Client: The target is a ParA family protein from Bacteroidota: MKTIIAIKNSGNKGKTEIARKLANLLVEVHSDFKPIYPIPFNILKETDFSIVLKIDEKIVGIESQGDPGTNLKTRLETLILEYNCDLIICTCRSRGETVRSISAIANLHKFQTIWDSTYESKICHEEINKLKAEHLYDLMKKLKLT

The starting binder is an antibody Fv: VH: QVQLQESGPGLVKPSETLSLTCTVSGGSVSSSNNIWGWIRQPPGKGLEWIGSIYSEEFTRYNPSLKSRVTISVDTSKNQFSLKMNSMTAADTAVYYCARYNLTVDKGRGNTSTIKEAYWGQGTLVTVSS VL: QSALTQPPSVSGAPGQRVAISCTGSSADIGAGNYVHWYQQLPRTAPKLLIYGSSNRPSGVPDRFSGSQSGTSASLVITGLQPEDEADYFCQSGDFMLPPSVFGTGTKVTVL

What is the site like?

Consultant: It centres on target residues K34 to L44, a strand and loop rich in nonpolar side chains such as I36, Y37, I39 and P40. Alongside lies a helical face bearing T74, R75, T78, L79, E82 and Y83. I label binder residues heavy or light, numbered sequentially along each chain rather than by an antibody scheme. All structures, and every verdict on binding, are computed rather than measured.

Client: With the starting design as the reference, what does the swap heavy Y54N do?

Consultant: Heavy Y54, in CDR-H2, lies against target I36 and I39 and hydrogen-bonds to the I36 backbone. The swap is predicted to destabilize the complex. No reliable pose emerges, but in this setting the ring probably supplies packing that asparagine cannot.

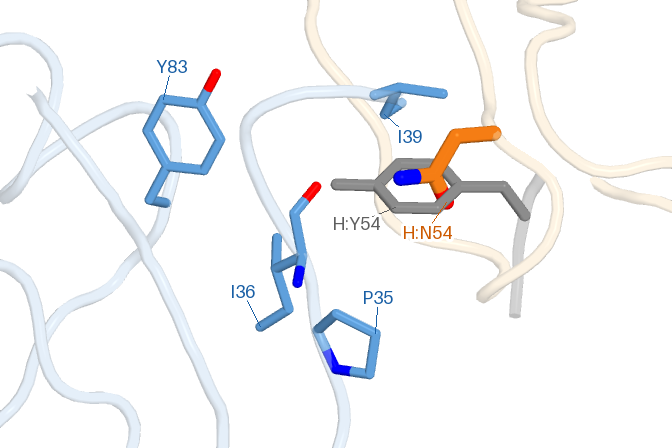
Heavy Y54N near target I36 and I39, with the old side chain gray, the new one orange and target residues blue. These views use one predicted model apiece and draw its polar contacts as dashes; only those that persist from model to model count as bonds in the text.

Client: What about heavy R60W?

Consultant: Heavy R60, also in CDR-H2, forms a salt bridge with target E82. Predicted stability is about unchanged, so the reference stays. The tryptophan rests on target Y83, and light F95 picks up target R75. New packing may roughly repay the lost charge pair.

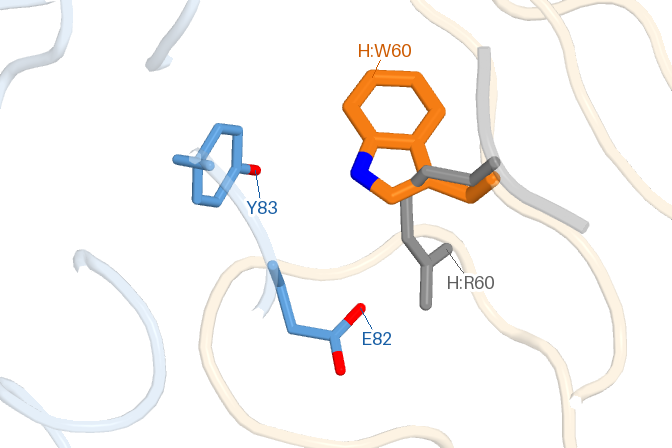
Heavy R60W beside target E82 and Y83.

Client: And heavy I35L?

Consultant: Heavy I35, in CDR-H1, contacts target I39. Leucine is predicted to destabilize the complex, and the binder has no dependable placement. Since the two side chains are isomers, shape presumably matters in these surroundings.

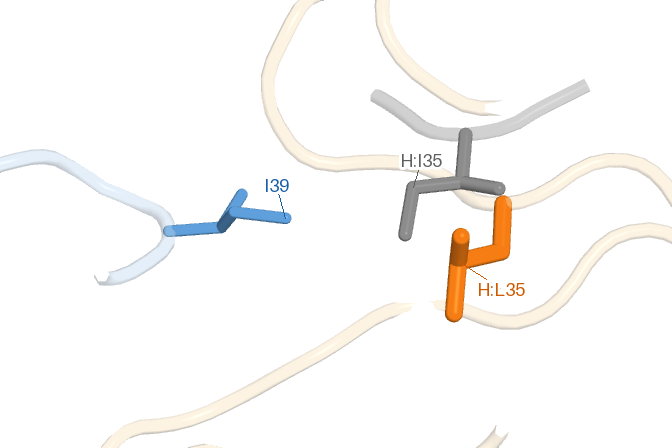
Heavy I35L next to target I39.

Client: How does light P98K fare?

Consultant: Light P98, in CDR-L3, has no lasting contact with the target. The prediction is a destabilized complex with an uncertain pose. Contacts don't explain this, though proline may hold the loop in shape for its neighbours.

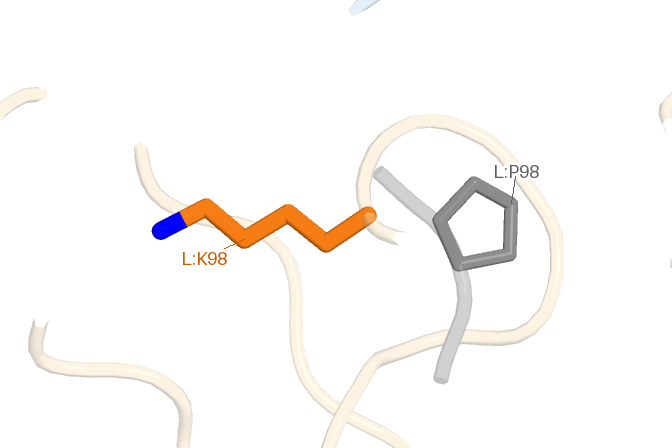
Light P98K laid onto the reference pose, with no target residue near enough to draw.

Client: Suppose a candidate combines heavy I35V/Y54M/V104M.

Consultant: Heavy I35 and Y54 share target I39, Y54 also holds target I36, and heavy V104 in CDR-H3 covers target P38 and P40. Together the swaps are predicted to destabilize the complex. There is no trustworthy pose, and no swap can be singled out.

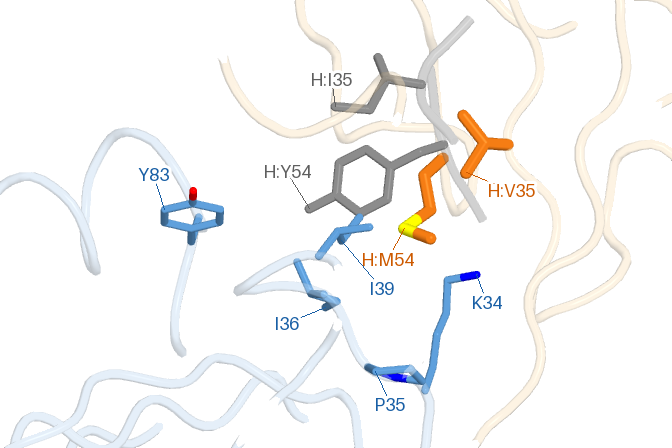
Heavy I35V/Y54M around target P35, I36 and I39.

Client: What happens with heavy N110Y?

Consultant: Heavy N110, in CDR-H3, nestles among target Y37, P38, L44 and F49. It hydrogen-bonds to the backbone of target N42 and S50, and through its own backbone to Y37. Tyrosine is predicted to destabilize the complex, leaving the pose unresolved. A bulky ring probably cannot reproduce the small amide's fit.

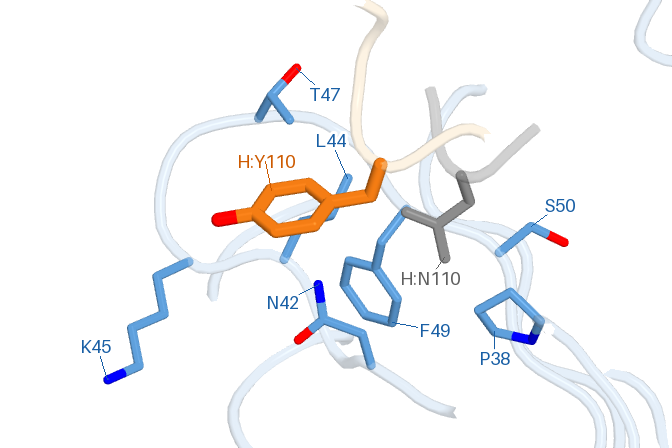
Heavy N110Y laid onto the reference pose, near target N42, L44, F49 and S50.

Client: And heavy F58W/N110H/T111A with light M96L?

Consultant: Heavy N110 has the contacts just described, heavy F58 leans on target I36 and K54, and heavy T111 grazes target Y37. Light M96 sits among target Y37, R75, T78 and L79, its backbone hydrogen-bonded to Y83. This candidate is predicted to destabilize the complex and yields no clear pose. Disturbing both well-embedded residues, heavy N110 and light M96, is a plausible cause.

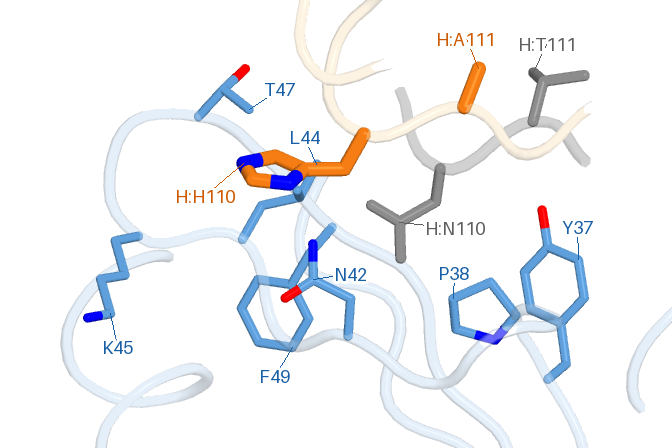
Heavy N110H/T111A laid onto the reference pose, near target Y37, P38 and L44.

Client: What does heavy F58Y do alone?

Consultant: The CDR-H2 phenylalanine lies against target I36 and K54. Adding a hydroxyl is predicted to destabilize the complex. Without a reliable pose, I can only suggest that a polar tip is poorly accommodated there.

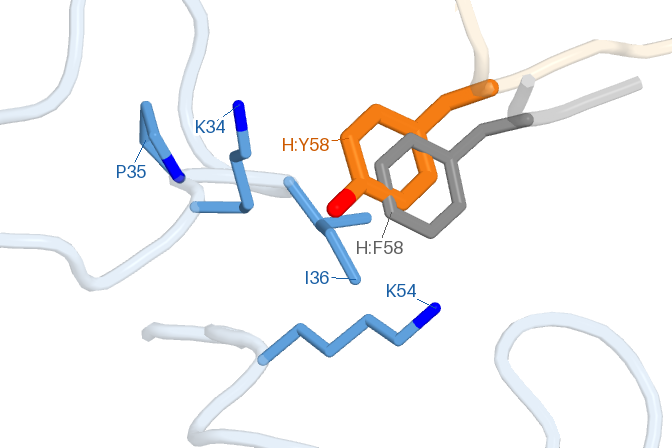
Heavy F58Y beside target I36 and K54.

Client: How about heavy R60W/S112G with light D94G/L97I?

Consultant: Heavy R60 pairs with target E82, and heavy S112 hydrogen-bonds to the target I39 backbone. Light L97 touches target T78, E82 and Y83, while light D94 has no regular partner. The combination is predicted to stabilize the complex greatly, and it becomes the reference.

In a shifted pose, heavy W60 hydrogen-bonds to target E82 and rests on Y83, which heavy F58 now reaches too. Heavy G112 skims target Y37, light I97 keeps target E82, and light G94 stays clear. Heavy Y54 gains a hydrogen bond to the target P35 backbone, and heavy S55 to target K34. Since heavy R60W alone is neutral, the gain likely requires some of the other swaps.

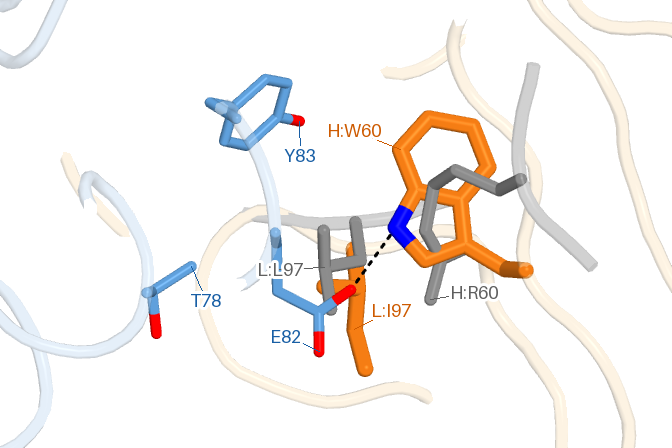
Light L97I and heavy R60W against target T78, E82 and Y83.

Client: From there, what about heavy Y54N/S55P/T111V?

Consultant: Heavy Y54 and S55 make those new hydrogen bonds, with Y54 still covering target I36 and I39. Heavy T111 brushes target Y37. The swaps are predicted to stabilize the complex and are carried forward.

The pose moves again. Heavy N54 only grazes target P35 and I36, and heavy P55 and V111 make no lasting contact. Heavy W60 reaches target I39 and trades its hydrogen bond from E82 to Y83. It may be taking over the tyrosine's packing, which would explain why heavy Y54N is tolerated now.

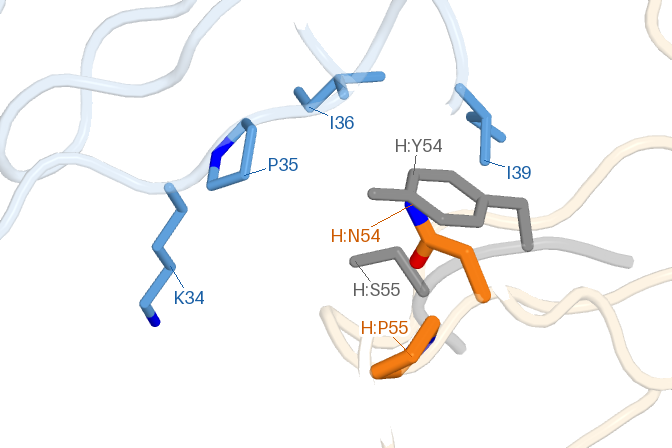
Heavy Y54N/S55P near target K34, P35, I36 and I39.

Client: What comes of heavy N54Y/N110D with light F95V?

Consultant: Heavy N54 skims target P35 and I36. Heavy N110 contacts target P38, L44, F49 and the S50 backbone, and light F95 lies on target T74 and R75. This candidate is predicted to destabilize the complex severely. The binder shifts, heavy Y54 and D110 find no steady partner, and light V95 ends up on target I39. A charge in a largely nonpolar niche and the loss of a ring on the helix could both contribute.

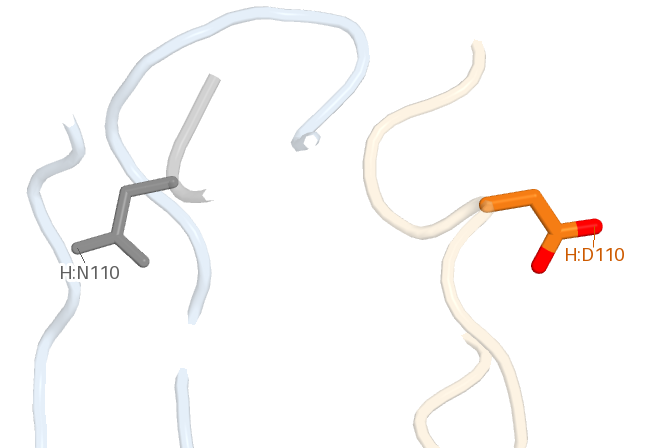
Heavy N110D, with the reference binder laid onto the new pose and no target residue near enough to draw.

Client: And heavy I35L on the present reference?

Consultant: Heavy I35 still contacts target I39. Here leucine is predicted to stabilize the complex, so it joins the reference. It touches I39 only lightly, so contacts don't explain the gain. The same swap is unfavourable in the starting design, suggesting that the intervening changes alter which shape fits.

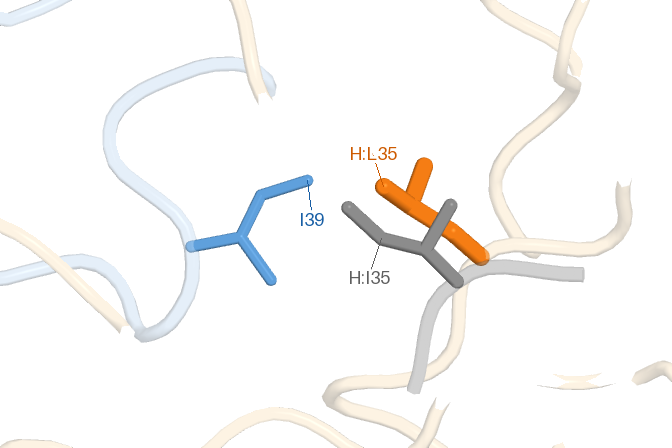
Heavy I35L beside target I39.

Client: How does heavy E56Y/E57G/G107S/G109P do?

Consultant: Heavy E56 lies along target K34 and P35, and heavy G109 brushes target L44. Heavy E57 and G107 have no steady partners in this pose. The set is predicted to stabilize the complex and becomes the reference.

Heavy Y56 keeps target K34 and P35, heavy P109 skims target N42 and L44, and heavy G57 and S107 stay clear. Heavy N54 gains a hydrogen bond to the target P35 backbone. A ring may cover the lysine's carbon chain and the proline better, and heavy P109 may stiffen CDR-H3, but neither effect is isolated.

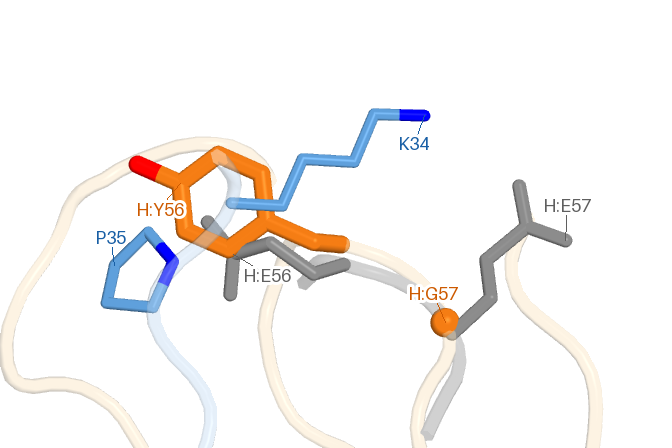
Heavy E56Y/E57G near target K34 and P35.

Client: What about heavy L35F/Y56L with light F95I?

Consultant: Heavy L35 grazes target I39, heavy Y56 covers target K34 and P35, and light F95 covers target T74 and R75. A large destabilization is predicted. Heavy F35 loses touch with the target, while heavy L56 and light I95 keep the old partners, I95 adding target N71. Despite some gains elsewhere, heavy N54 loses its hydrogen bond and heavy W60 leaves target I36. Branched side chains may replace flat rings poorly, or heavy F35 may be too bulky.

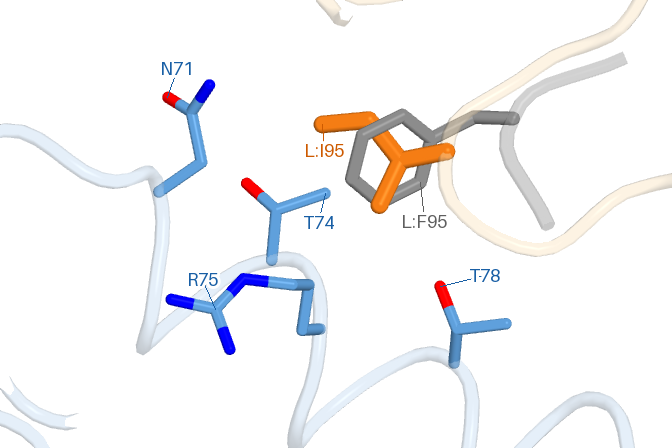
Light F95I against target N71, T74, R75 and T78.

Client: And heavy N33A/L35Y/L102P/P109T?

Consultant: Heavy N33 rests on target P40 and heavy L102 on target I39. Heavy L35 lightly touches target I39, and heavy P109 target N42 and L44. These swaps are predicted to destabilize the complex. In a shifted pose, heavy Y35 and P102 meet target I39, heavy A33 grazes it, and heavy T109 is free. Heavy N54, Y56 and W60 lose contacts along target K34 to I36, which probably outweighs the gains.

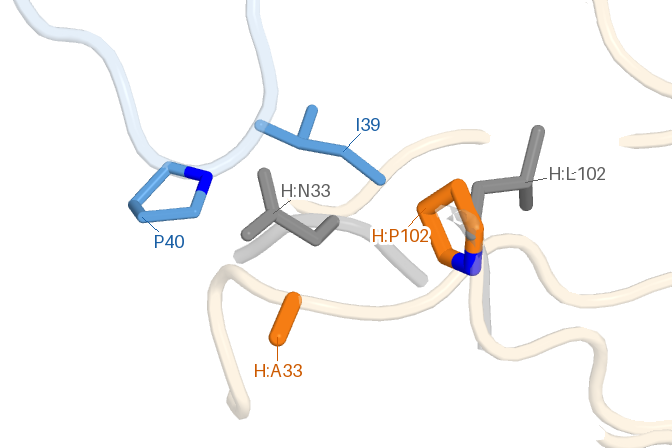
Heavy N33A/L102P near target I39 and P40, with the reference binder laid onto the new pose.

Client: What of heavy Y56E/W60K/L102V with light M96I?

Consultant: Heavy Y56 covers target K34 and P35, heavy W60 spans target I36, I39, E82 and Y83, and heavy L102 meets target I39. Light M96 fits between target Y37 and the helix. The candidate is predicted to destabilize the complex sharply, with no credible pose. Several central contacts change at once, and lysine seems unlikely to replace the broad indole surface.

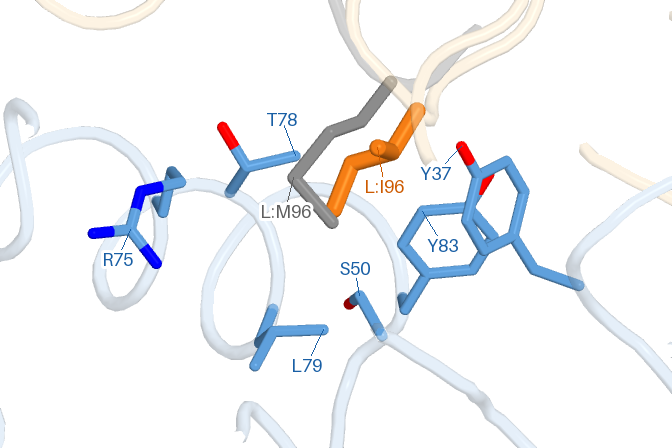
Light M96I among target Y37, R75, T78, L79 and Y83.

Client: How about heavy W60R/P109G with light G94D?

Consultant: All three restore starting residues. Heavy W60 bridges target I36 and I39 to the helix, heavy P109 skims target N42 and L44, and light G94 has no steady contact. Reverting them is predicted to destabilize the complex strongly. Heavy R60 regains its salt bridge with target E82, heavy G109 is free, and light D94 grazes target T78. The pose shifts, costing heavy N33, N54 and Y56 contacts. The charge pair apparently cannot make up for what the three swaps remove.

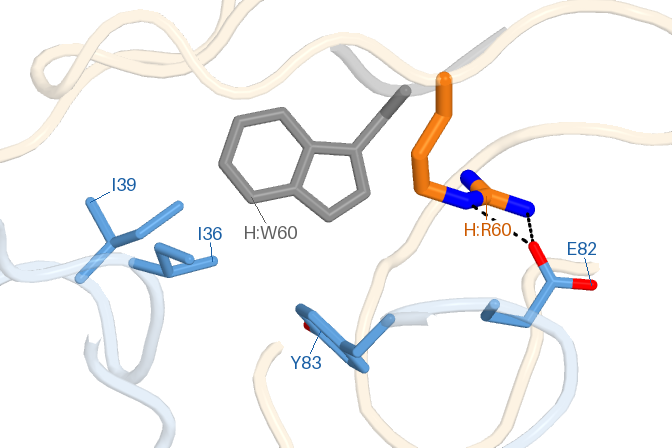
Heavy W60R among target I36, I39, E82 and Y83.

Client: Which design is best overall?

Consultant: The one carrying heavy I35L/Y54N/S55P/E56Y/E57G/R60W/G107S/G109P/T111V/S112G and light D94G/L97I. Its complex is predicted to be far more stable than the starting one, and its interface is modelled with confidence.

Its sequence is: VH: QVQLQESGPGLVKPSETLSLTCTVSGGSVSSSNNLWGWIRQPPGKGLEWIGSINPYGFTWYNPSLKSRVTISVDTSKNQFSLKMNSMTAADTAVYYCARYNLTVDKSRPNVGTIKEAYWGQGTLVTVSS VL: QSALTQPPSVSGAPGQRVAISCTGSSADIGAGNYVHWYQQLPRTAPKLLIYGSSNRPSGVPDRFSGSQSGTSASLVITGLQPEDEADYFCQSGGFMIPPSVFGTGTKVTVL

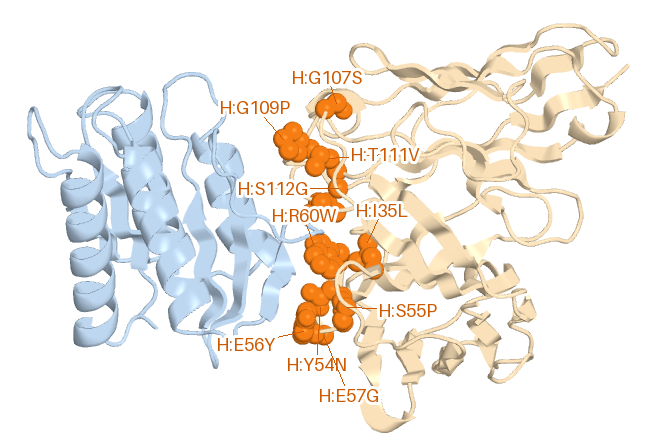
The whole final complex, with the target pale blue, the binder pale orange and side chains that differ from the start as orange spheres.

Client: So what does this target want from a binder?

Consultant: The predictions favour broad nonpolar packing that links the target's strand and loop to its helix. At the centre, a tryptophan at heavy 60 spans target I36, I39, E82 and Y83, and a flexible methionine at light 96 fits among target Y37, R75, T78 and L79.

Aromatic rings flank them: heavy Y56 on target K34 and P35, heavy F58 on target I36 and Y83, and light F95 on target T74 and R75. Nonpolar heavy L102, heavy V104 and light P98 cover target I39 and P40. Small neutral amides serve at heavy 54, by the target P35 backbone, and at heavy 110, by target L44.

The predictions disfavour tyrosine at heavy 58 or 110 and lysine at light 98. Less certainly, because the swaps come in groups, they argue against charge at heavy 60 or 110 in the later poses, rings at heavy 35, and branched side chains at light 95 and 96. They also favour revisiting a swap once the pose moves, since heavy I35L destabilizes one modelled complex and stabilizes another.